# Nanobody edits against a DUF6916 domain-containing protein

The target was a DUF6916 domain-containing protein from Alphaproteobacteria.

Target sequence: MDIAALTIQHFAPRVGESFAVETGQPGPLRIVLREAAVLSARGRPDGRDGFQLLFEGEGPYCLAQLTHRLHHDALGELEMFLVPIAGDGNRFTYQAIFS

Starting nanobody, numbered sequentially along the chain: QWQLVESGGGLVQAGGSLRLSCTASGFTFSSLQLGWYRQTAGNEREWVALISSGGITNYADSVKGRFTISRDNAKNTVYLQMNSLKPEDTAVYYCTALERISVTEAVEYWGQGTPVTVSS

Predicted complex (target, then binder):
């Protein structure tokens, strides 16, 4: 999977679907794609648009802020930099930005 | 009309500290995700840090333990405290604000940048 070829249209139909996160251990974590949003830029010299994905995962384990390998039945293997931006110990929200 | 105004950049010796500030106007500040990016000549922009609307912070590995992002919602200001500065931290630093419009639309706003030079 070439990350540079990904567009929001790859993900928008997958809102509500789960992705497996590879952790190197049996029983990978699953996170659910909750939002896929066009990300417009303002004030940036390059001016190019991108997109944002928000995933939700259950606790108590919070994924580290780093590039994770994900799997989805329709999309195959993906690498994504995931950043936890919200959480209460039971649920966590992870952000990925493609610009 | 929106504004993001960075300040606090300048020249500093290696091992020194600087505090960058970014004051935002034209937003509901408490709902924004704030962040800092930096760019060196001839390279792509590098993400540095973010702070969520709820105050959760995240850092690039290259700055973790040395830089601290914080926000003061009463002053509509986000800060980047940069300690133990190294020559490789030399860059133009950009304040960013991410505003979620809807489940399908978001906007990322960029300041004009403030240069930081770390001399050996």
């Amino acid at each position: 999977m070439d990350i540079a070829a990904l567009t929001i249209q790859h993900f928008a139909p997958r809102v509500g679907e789960s992705f497996a996160v590879e952790t190197g251990q049996p029983g990978p974590l699953r996170i659910v794609l909750r939002e896929a949003a066009v990300l417009s830029a303002r004030g940036r010299p390059d001016g190019r648009d991108g997109f944002q994905l928000l995933f939700e995962g259950e606790g108590p384990y919070c994924l580290a802020q780093l590039t994770h390998r994900l799997h989805h039945d329709a999309l195959g293997e993906l690498e994504m930099f995931l950043v936890p931006i919200a959480g209460d110990g039971n649920r966590f929200t992870y952000q990925a930005i493609f610009s | 009309q929106w504004q993001l105004v960075e300040s606090g950049g300048g020249l500093v010796q290696a091992g020194g500290s600087l505090r960058l500030s970014c004051t935002a106007s034209g937003f509901t500040f408490s709902s924004l995700q704030l962040g800092w990016y930096r760019q060196t000549a001839g390279n792509e922009r590098e993400w540095v840090a973010l702070i969520s609307s709820g105050g959760i912070t995240n850092y690039a590995d290259s700055v973790k333990g040395r830089f601290t992002i914080s926000r003061d919602n009463a002053k509509n200001t986000v800060y980047l405290q940069m300690n133990s500065l190294k020559p490789e931290d030399t860059a133009v630093y950009y304040c960013t604000a991410l505003e979620r419009i809807s489940v399908t639309e978001a906007v990322e706003y960029w300041g004009q940048g403030t240069p930081v030079t770390v001399s050996s």

All structures and binding effects described here were computed, and none was measured.

## CDR3 and CDR2 along the target strands

The first variant, p.Val103Thr in CDR3, was predicted to bind more tightly than the starting nanobody. Both side chains rested against target Glu35, while binder Leu98 lost its contact with target Gln52. Threonine resembles valine in shape, and its hydroxyl may better suit an acidic neighbour. This variant became the template, the design on which further edits were made.

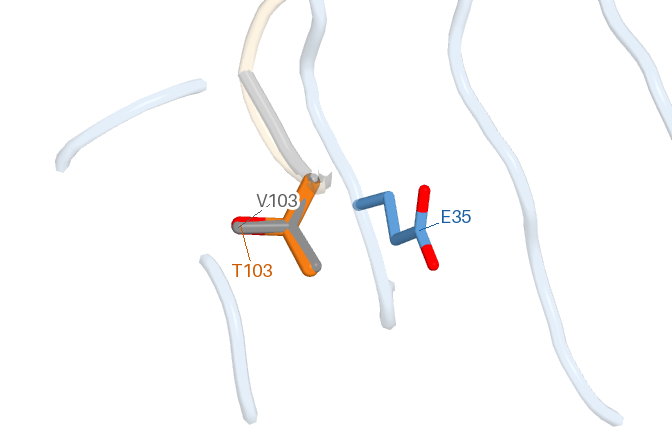
The p.Val103Thr edit beside target Glu35, with the old side chain in gray, the new one in orange and the target in blue. The close-ups each come from a single predicted structure, whose polar contacts are dashed; the discussion ignores those that don't recur across predictions.

In CDR2, p.Ile56Phe left predicted binding about the same. The ring kept isoleucine's contacts with target Ile85 and Ala86 and reached Pro84. Binder Trp47 gained contact with target Val83, but binder Ser52 stopped packing against target Ile85, so gains and losses may have cancelled. The template kept Ile56.

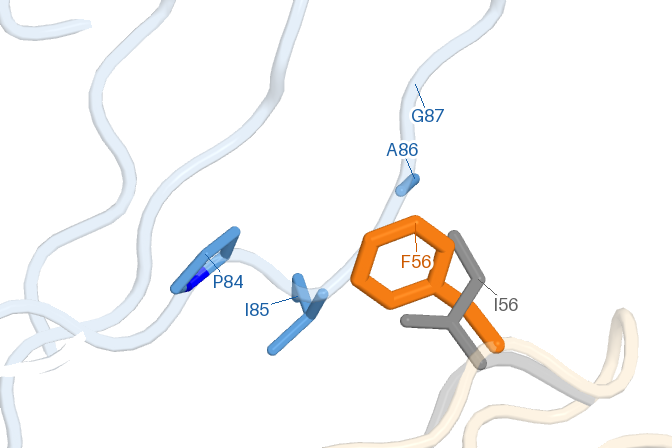
The p.Ile56Phe edit with target Pro84, Ile85, Ala86 and Gly87.

With p.Ala106Val in CDR3, the modelled interface improved. Valine preserved the backbone hydrogen bonds to target Val38 and Ser40 and added packing against Leu39 and Gln52, although binder Leu98 lost its packing against target Leu39. The branched side chain probably covered this partly hydrophobic patch better than a methyl group. The edit was carried forward.

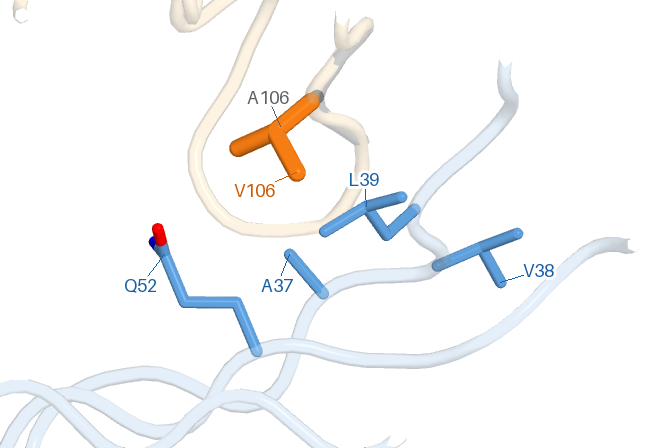
The p.Ala106Val edit with target Ala37, Val38, Leu39 and Gln52.

## Polar CDR2 contacts and CDR3 side chains

The combination p.Asn58Met/p.Thr104Asn/p.Tyr109Ser was predicted to weaken binding greatly. In the template, Asn58 touched target Gln65 and Val83 and hydrogen-bonded to the Pro84 backbone. Binder Thr104 paired with the backbone of target Val38, and binder Tyr109 lay against target Arg42. The variant could not be placed reliably on the target, and no single edit could be blamed.

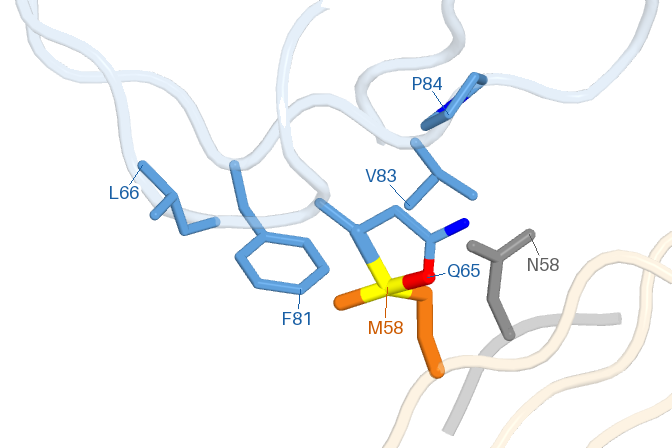
The p.Asn58Met edit with target Gln65, Phe81, Val83 and Pro84.

On its own, p.Asn58Leu was predicted to be very harmful, and it left the binding geometry uncertain. Leucine is close to asparagine in size, but its side chain cannot hydrogen-bond to the backbone of target Pro84, which suggested that this polar contact mattered.

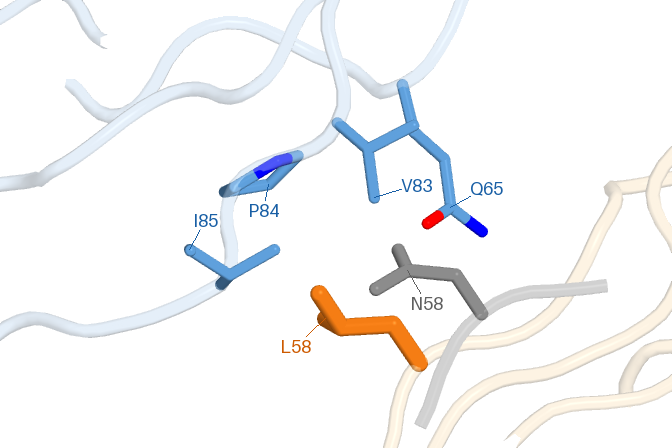
The p.Asn58Leu edit with target Gln65, Val83, Pro84 and Ile85.

The modelled interface deteriorated sharply with p.Ser52Leu/p.Ile56Tyr/p.Thr103Tyr. Binder Ser52 had hydrogen-bonded to the backbone of target Ile85, while binder Ile56 had covered target Ile85 and Ala86 and binder Thr103 had met target Glu35. Every edit added bulk, so crowding was plausible, but no dependable structure was available to locate it.

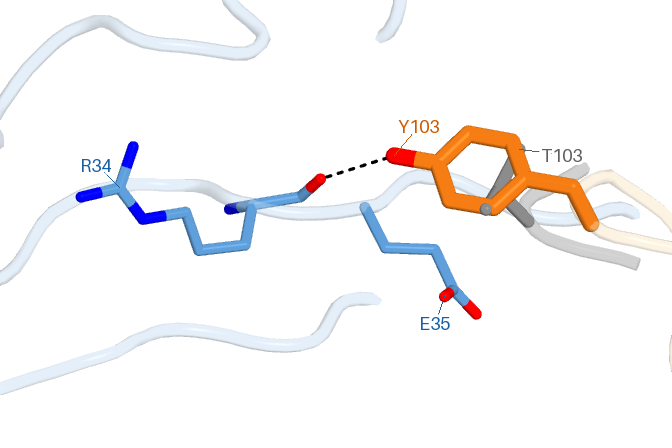
The p.Thr103Tyr edit with target Arg34 and Glu35.

In CDR3, p.Glu108Leu was predicted to be harmless but brought no advantage and was not kept. Either residue lay against target Leu39 and paired with the backbone of Ser40 and Arg42, and the binder's framework Gln39 gained a hydrogen bond to target Arg44. Backbone pairing needs no side-chain charge, which may explain the tolerance.

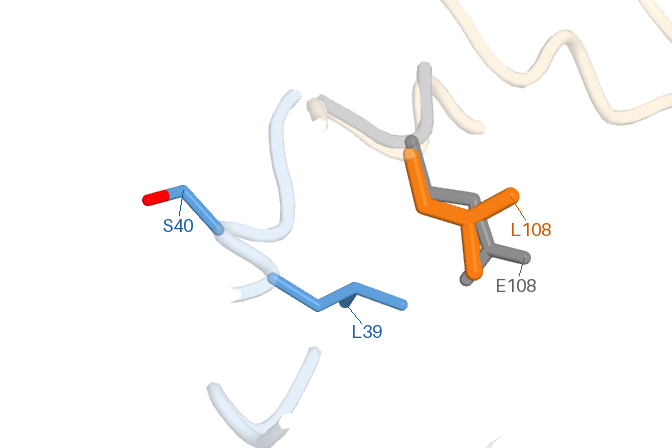
The p.Glu108Leu edit with target Leu39 and Ser40.

## Contacts across the three CDRs

The CDR1 variant p.Gln33Val was predicted to bind far more weakly. Glutamine had hydrogen-bonded to target Gln95, which the short, nonpolar valine side chain cannot do. Loss of that bond was a likely cause, although the variant's placement was too uncertain to confirm it.

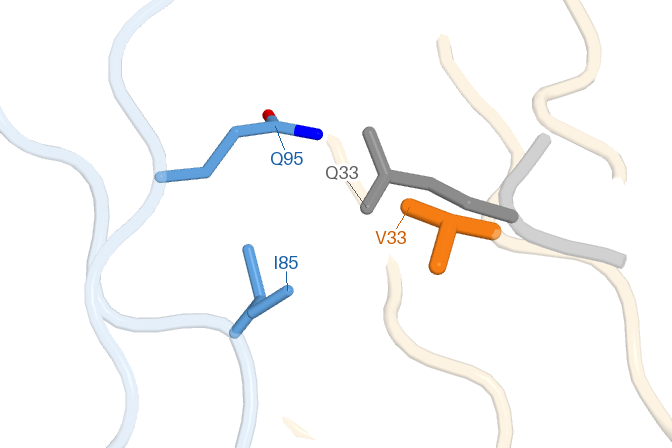
The p.Gln33Val edit with target Ile85 and Gln95.

Predicted binding hardly changed with p.Glu105Ala in CDR3. Glutamate and alanine both only grazed target Ala37 and Val38, so the carboxylate appeared to contribute little. The template retained Glu105.

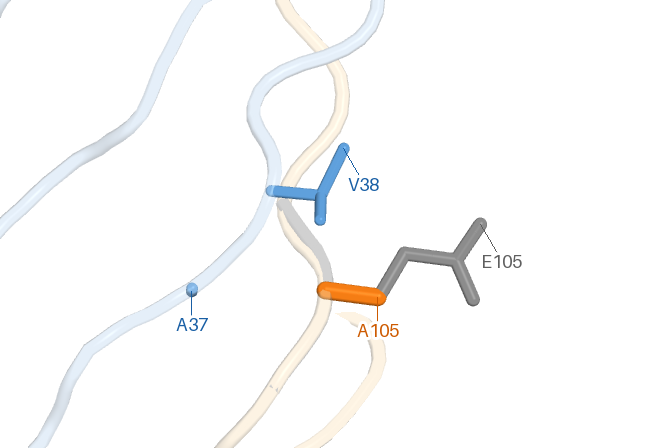
The p.Glu105Ala edit with target Ala37 and Val38.

In CDR2, p.Ser52Asn was predicted to weaken binding severely. Serine had sat against target Ile85 and bonded to its backbone, whereas the variant gave no trustworthy complex. Because asparagine can also form hydrogen bonds, its greater size or different geometry was the likelier problem.

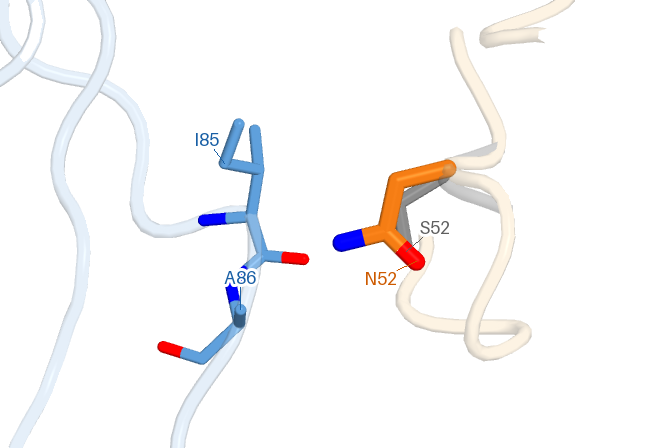
The p.Ser52Asn edit, overlaid on the template's pose, with target Ile85 and Ala86.

Together, p.Gln33Asn/p.Arg100Tyr/p.Thr104Met were predicted to be strongly harmful. The original residues had supplied, respectively, a hydrogen bond to target Gln95, a salt bridge to Glu35 and backbone pairing with Val38. The shorter amide might not reach its partner, and tyrosine lacks arginine's charge, but no reliable structure emerged and the effects could not be separated.

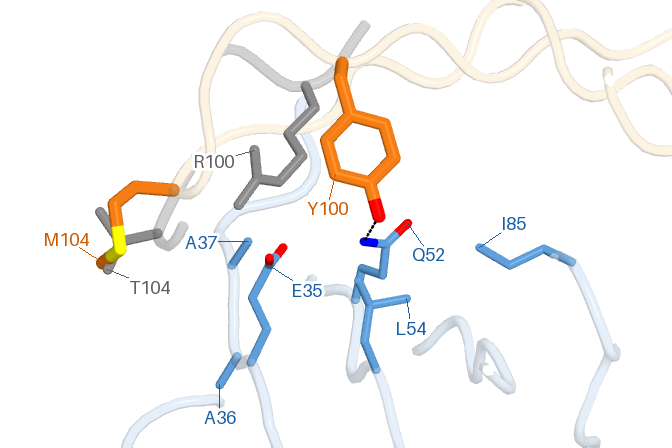
The p.Arg100Tyr/p.Thr104Met edits with target Glu35, Ala36, Ala37, Gln52, Leu54 and Ile85.

The variant p.Ile56Phe/p.Val107Thr/p.Glu108Leu was predicted to bind more tightly. Phe56 extended its predecessor's packing to target Pro84, Thr107 lay against target Arg42 as valine had, and Leu108 kept the contacts with target Leu39, Ser40 and Arg42. In the binder framework, Trp47 gained contact with target Val83 and Asp61 hydrogen-bonded to target Gln65. Binder Ser52 lost its bond and packing with target Ile85.

The edits at 56 and 108 had each been neutral alone, and p.Val107Thr was never isolated, so the gain could have come from threonine or from the combination. All three entered the template.

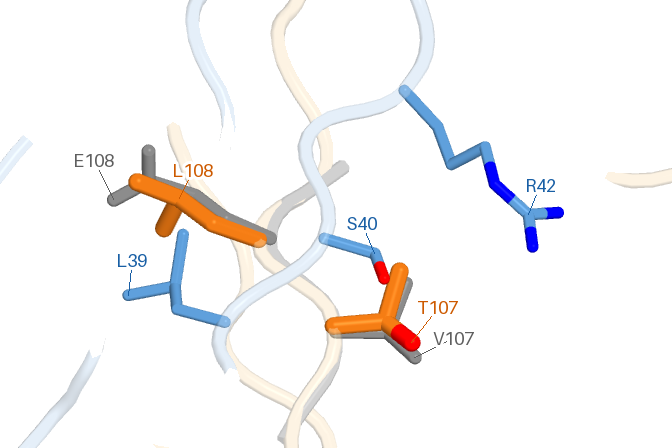
The p.Val107Thr/p.Glu108Leu edits with target Leu39, Ser40 and Arg42.

On this template, p.Ser52Leu made the modelled interface deteriorate markedly. Leucine packed against target Ile85, which serine now only brushed, but binder Asn58, Thr103 and Thr107 lost their respective contacts with target Gln65, Glu35 and Arg42. Extra bulk at this position may have shifted the whole nanobody.

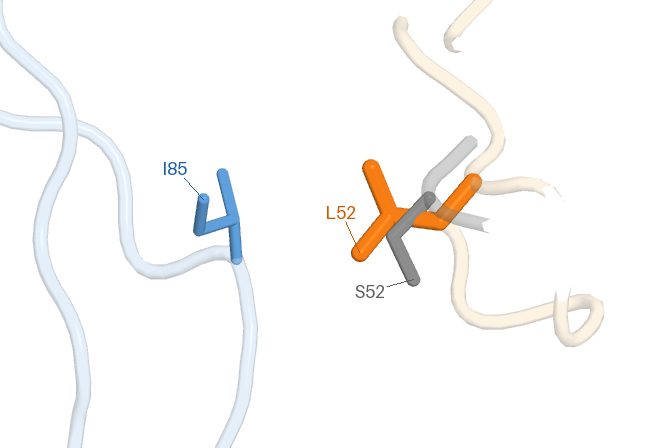
The p.Ser52Leu edit with target Ile85.

With p.Glu105Met, the nanobody was predicted to bind much more weakly and had no well-defined position on the target. Glutamate had made only glancing contact with target Ala37 and Val38, and alanine had been tolerated, so the contacts did not explain this result.

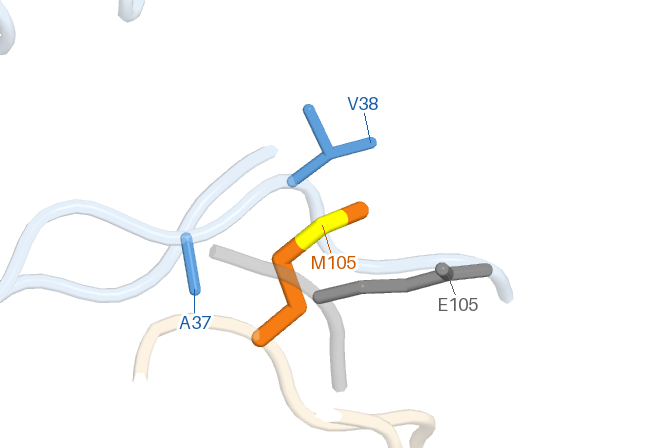
The p.Glu105Met edit, overlaid on the template's pose, with target Ala37 and Val38.

## The target's Val83–Ile85 patch and the CDR3 periphery

The edit p.Asn58Ser was predicted to leave binding essentially unchanged and was not adopted. Serine gave up the packing against target Gln65 and Val83 but kept the hydrogen bond to the Pro84 backbone. Set beside the leucine result, this suggested that the bond mattered more than the packing.

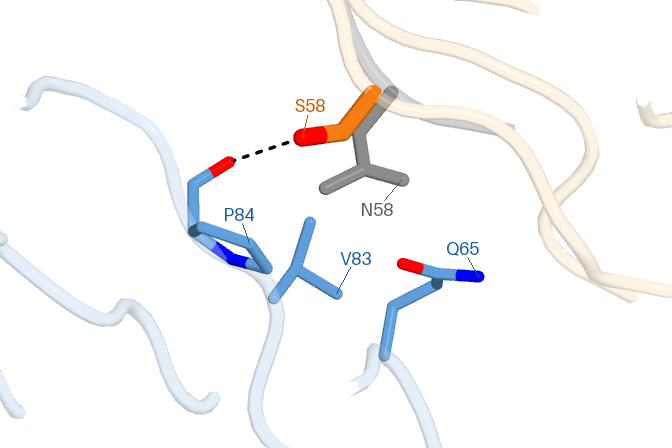
The p.Asn58Ser edit with target Gln65, Val83 and Pro84.

Combining p.Leu50Asn/p.Leu98Thr/p.Glu105Asp was predicted to weaken binding greatly. Leu50 in CDR2 had covered target Val83 and Ile85, whereas binder Leu98 and Glu105 had scarcely reached the target. A polar amide may suit that hydrophobic patch poorly, but the variant's structure was uncertain and the other edits could also have contributed.

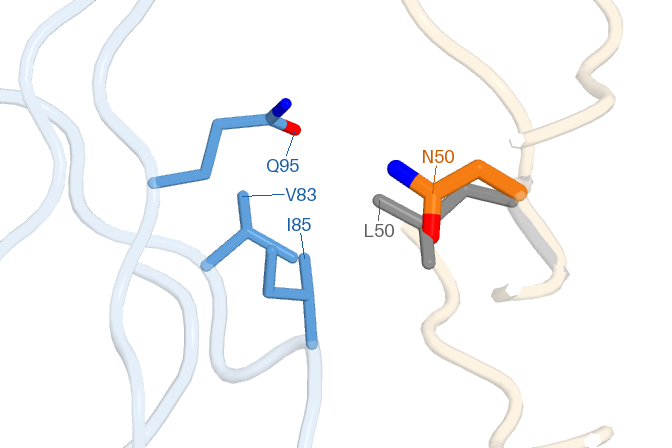
The p.Leu50Asn edit, overlaid on the template's pose, with target Val83, Ile85 and Gln95.

With p.Gln33Tyr/p.Leu50Phe/p.Arg100Lys, the modelled interface deteriorated severely. Tyr33 exchanged the hydrogen bond to target Gln95 for packing against Ile85, and binder Phe50 touched target Ile85 but no longer Val83. Binder Lys100 preserved the salt bridge to target Glu35. Elsewhere, binder Asn58 lost its packing against target Gln65 and Val83, while binder Tyr94 met target Arg44. The missing bond or crowding between the rings could have been responsible, although neither was isolated.

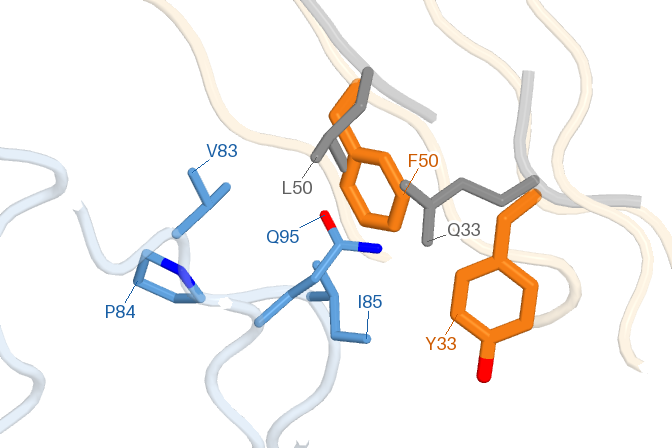
The p.Gln33Tyr/p.Leu50Phe edits with target Val83, Pro84, Ile85 and Gln95.

In CDR3, p.Ile101Leu was predicted to be neither helpful nor harmful. Neither isomer made lasting contact with the target, which probably explained the indifference, although binder Val106 gained contact with target Ala37. The template kept Ile101.

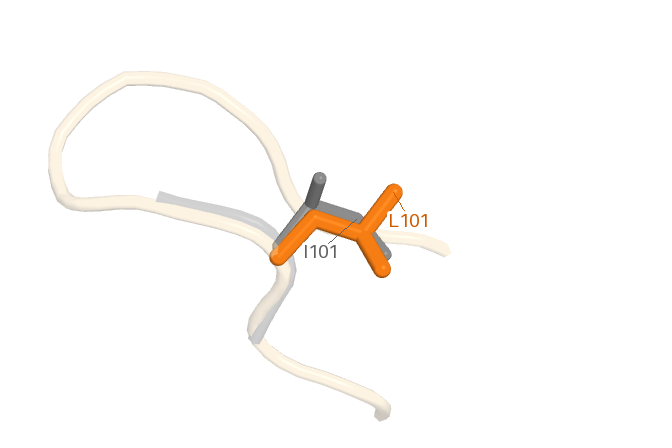
The p.Ile101Leu edit, with no target residue near enough to be drawn.

Modelled binding stayed about level with p.Leu50Met, which was not retained. Methionine kept contact with target Ile85 but not Val83, and binder Tyr94 gained contact with target Arg44. A flexible hydrophobic chain appeared to be an adequate substitute for leucine.

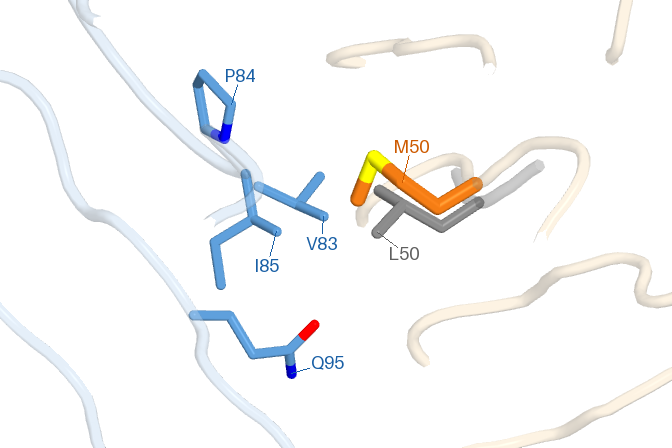
The p.Leu50Met edit with target Val83, Pro84, Ile85 and Gln95.

## The whole interface

The best design carried p.Ile56Phe/p.Val103Thr/p.Ala106Val/p.Val107Thr/p.Glu108Leu. It was predicted to bind far more tightly than the starting nanobody, and its interface was modelled with confidence.

Final sequence: QWQLVESGGGLVQAGGSLRLSCTASGFTFSSLQLGWYRQTAGNEREWVALISSGGFTNYADSVKGRFTISRDNAKNTVYLQMNSLKPEDTAVYYCTALERISTTEVTLYWGQGTPVTVSS

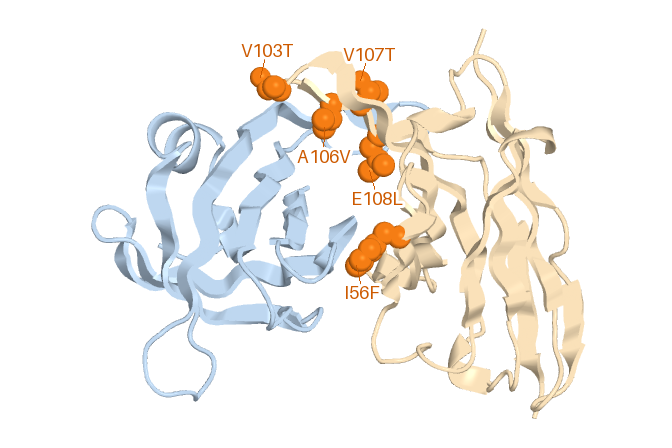
The final complex, with the target in pale blue, the binder in pale orange and side chains that differ from the start as orange spheres.

The predictions favored a CDR3 whose backbone, at positions 104, 106 and 108 and continuing into framework Trp110, paired with the target strand from Val38 to Arg42. Along it they preferred valine at 106 against target Leu39 and Gln52, and threonine at 103 beside target Glu35, which also formed a salt bridge with binder Arg100. Binder Thr107 and Leu108 were favored as a set with Phe56.

Around target Val83 to Ala86, the predictions favored leucine or methionine at binder position 50, isoleucine or phenylalanine at 56, and asparagine or serine at 58 to hydrogen-bond with the target Pro84 backbone. They also favored keeping binder Ser52 small and binder Gln33 within reach of target Gln95. The changes to avoid, judged by predicted binding, were larger side chains at 52, nonpolar replacements at 33 or 58, and methionine at 105.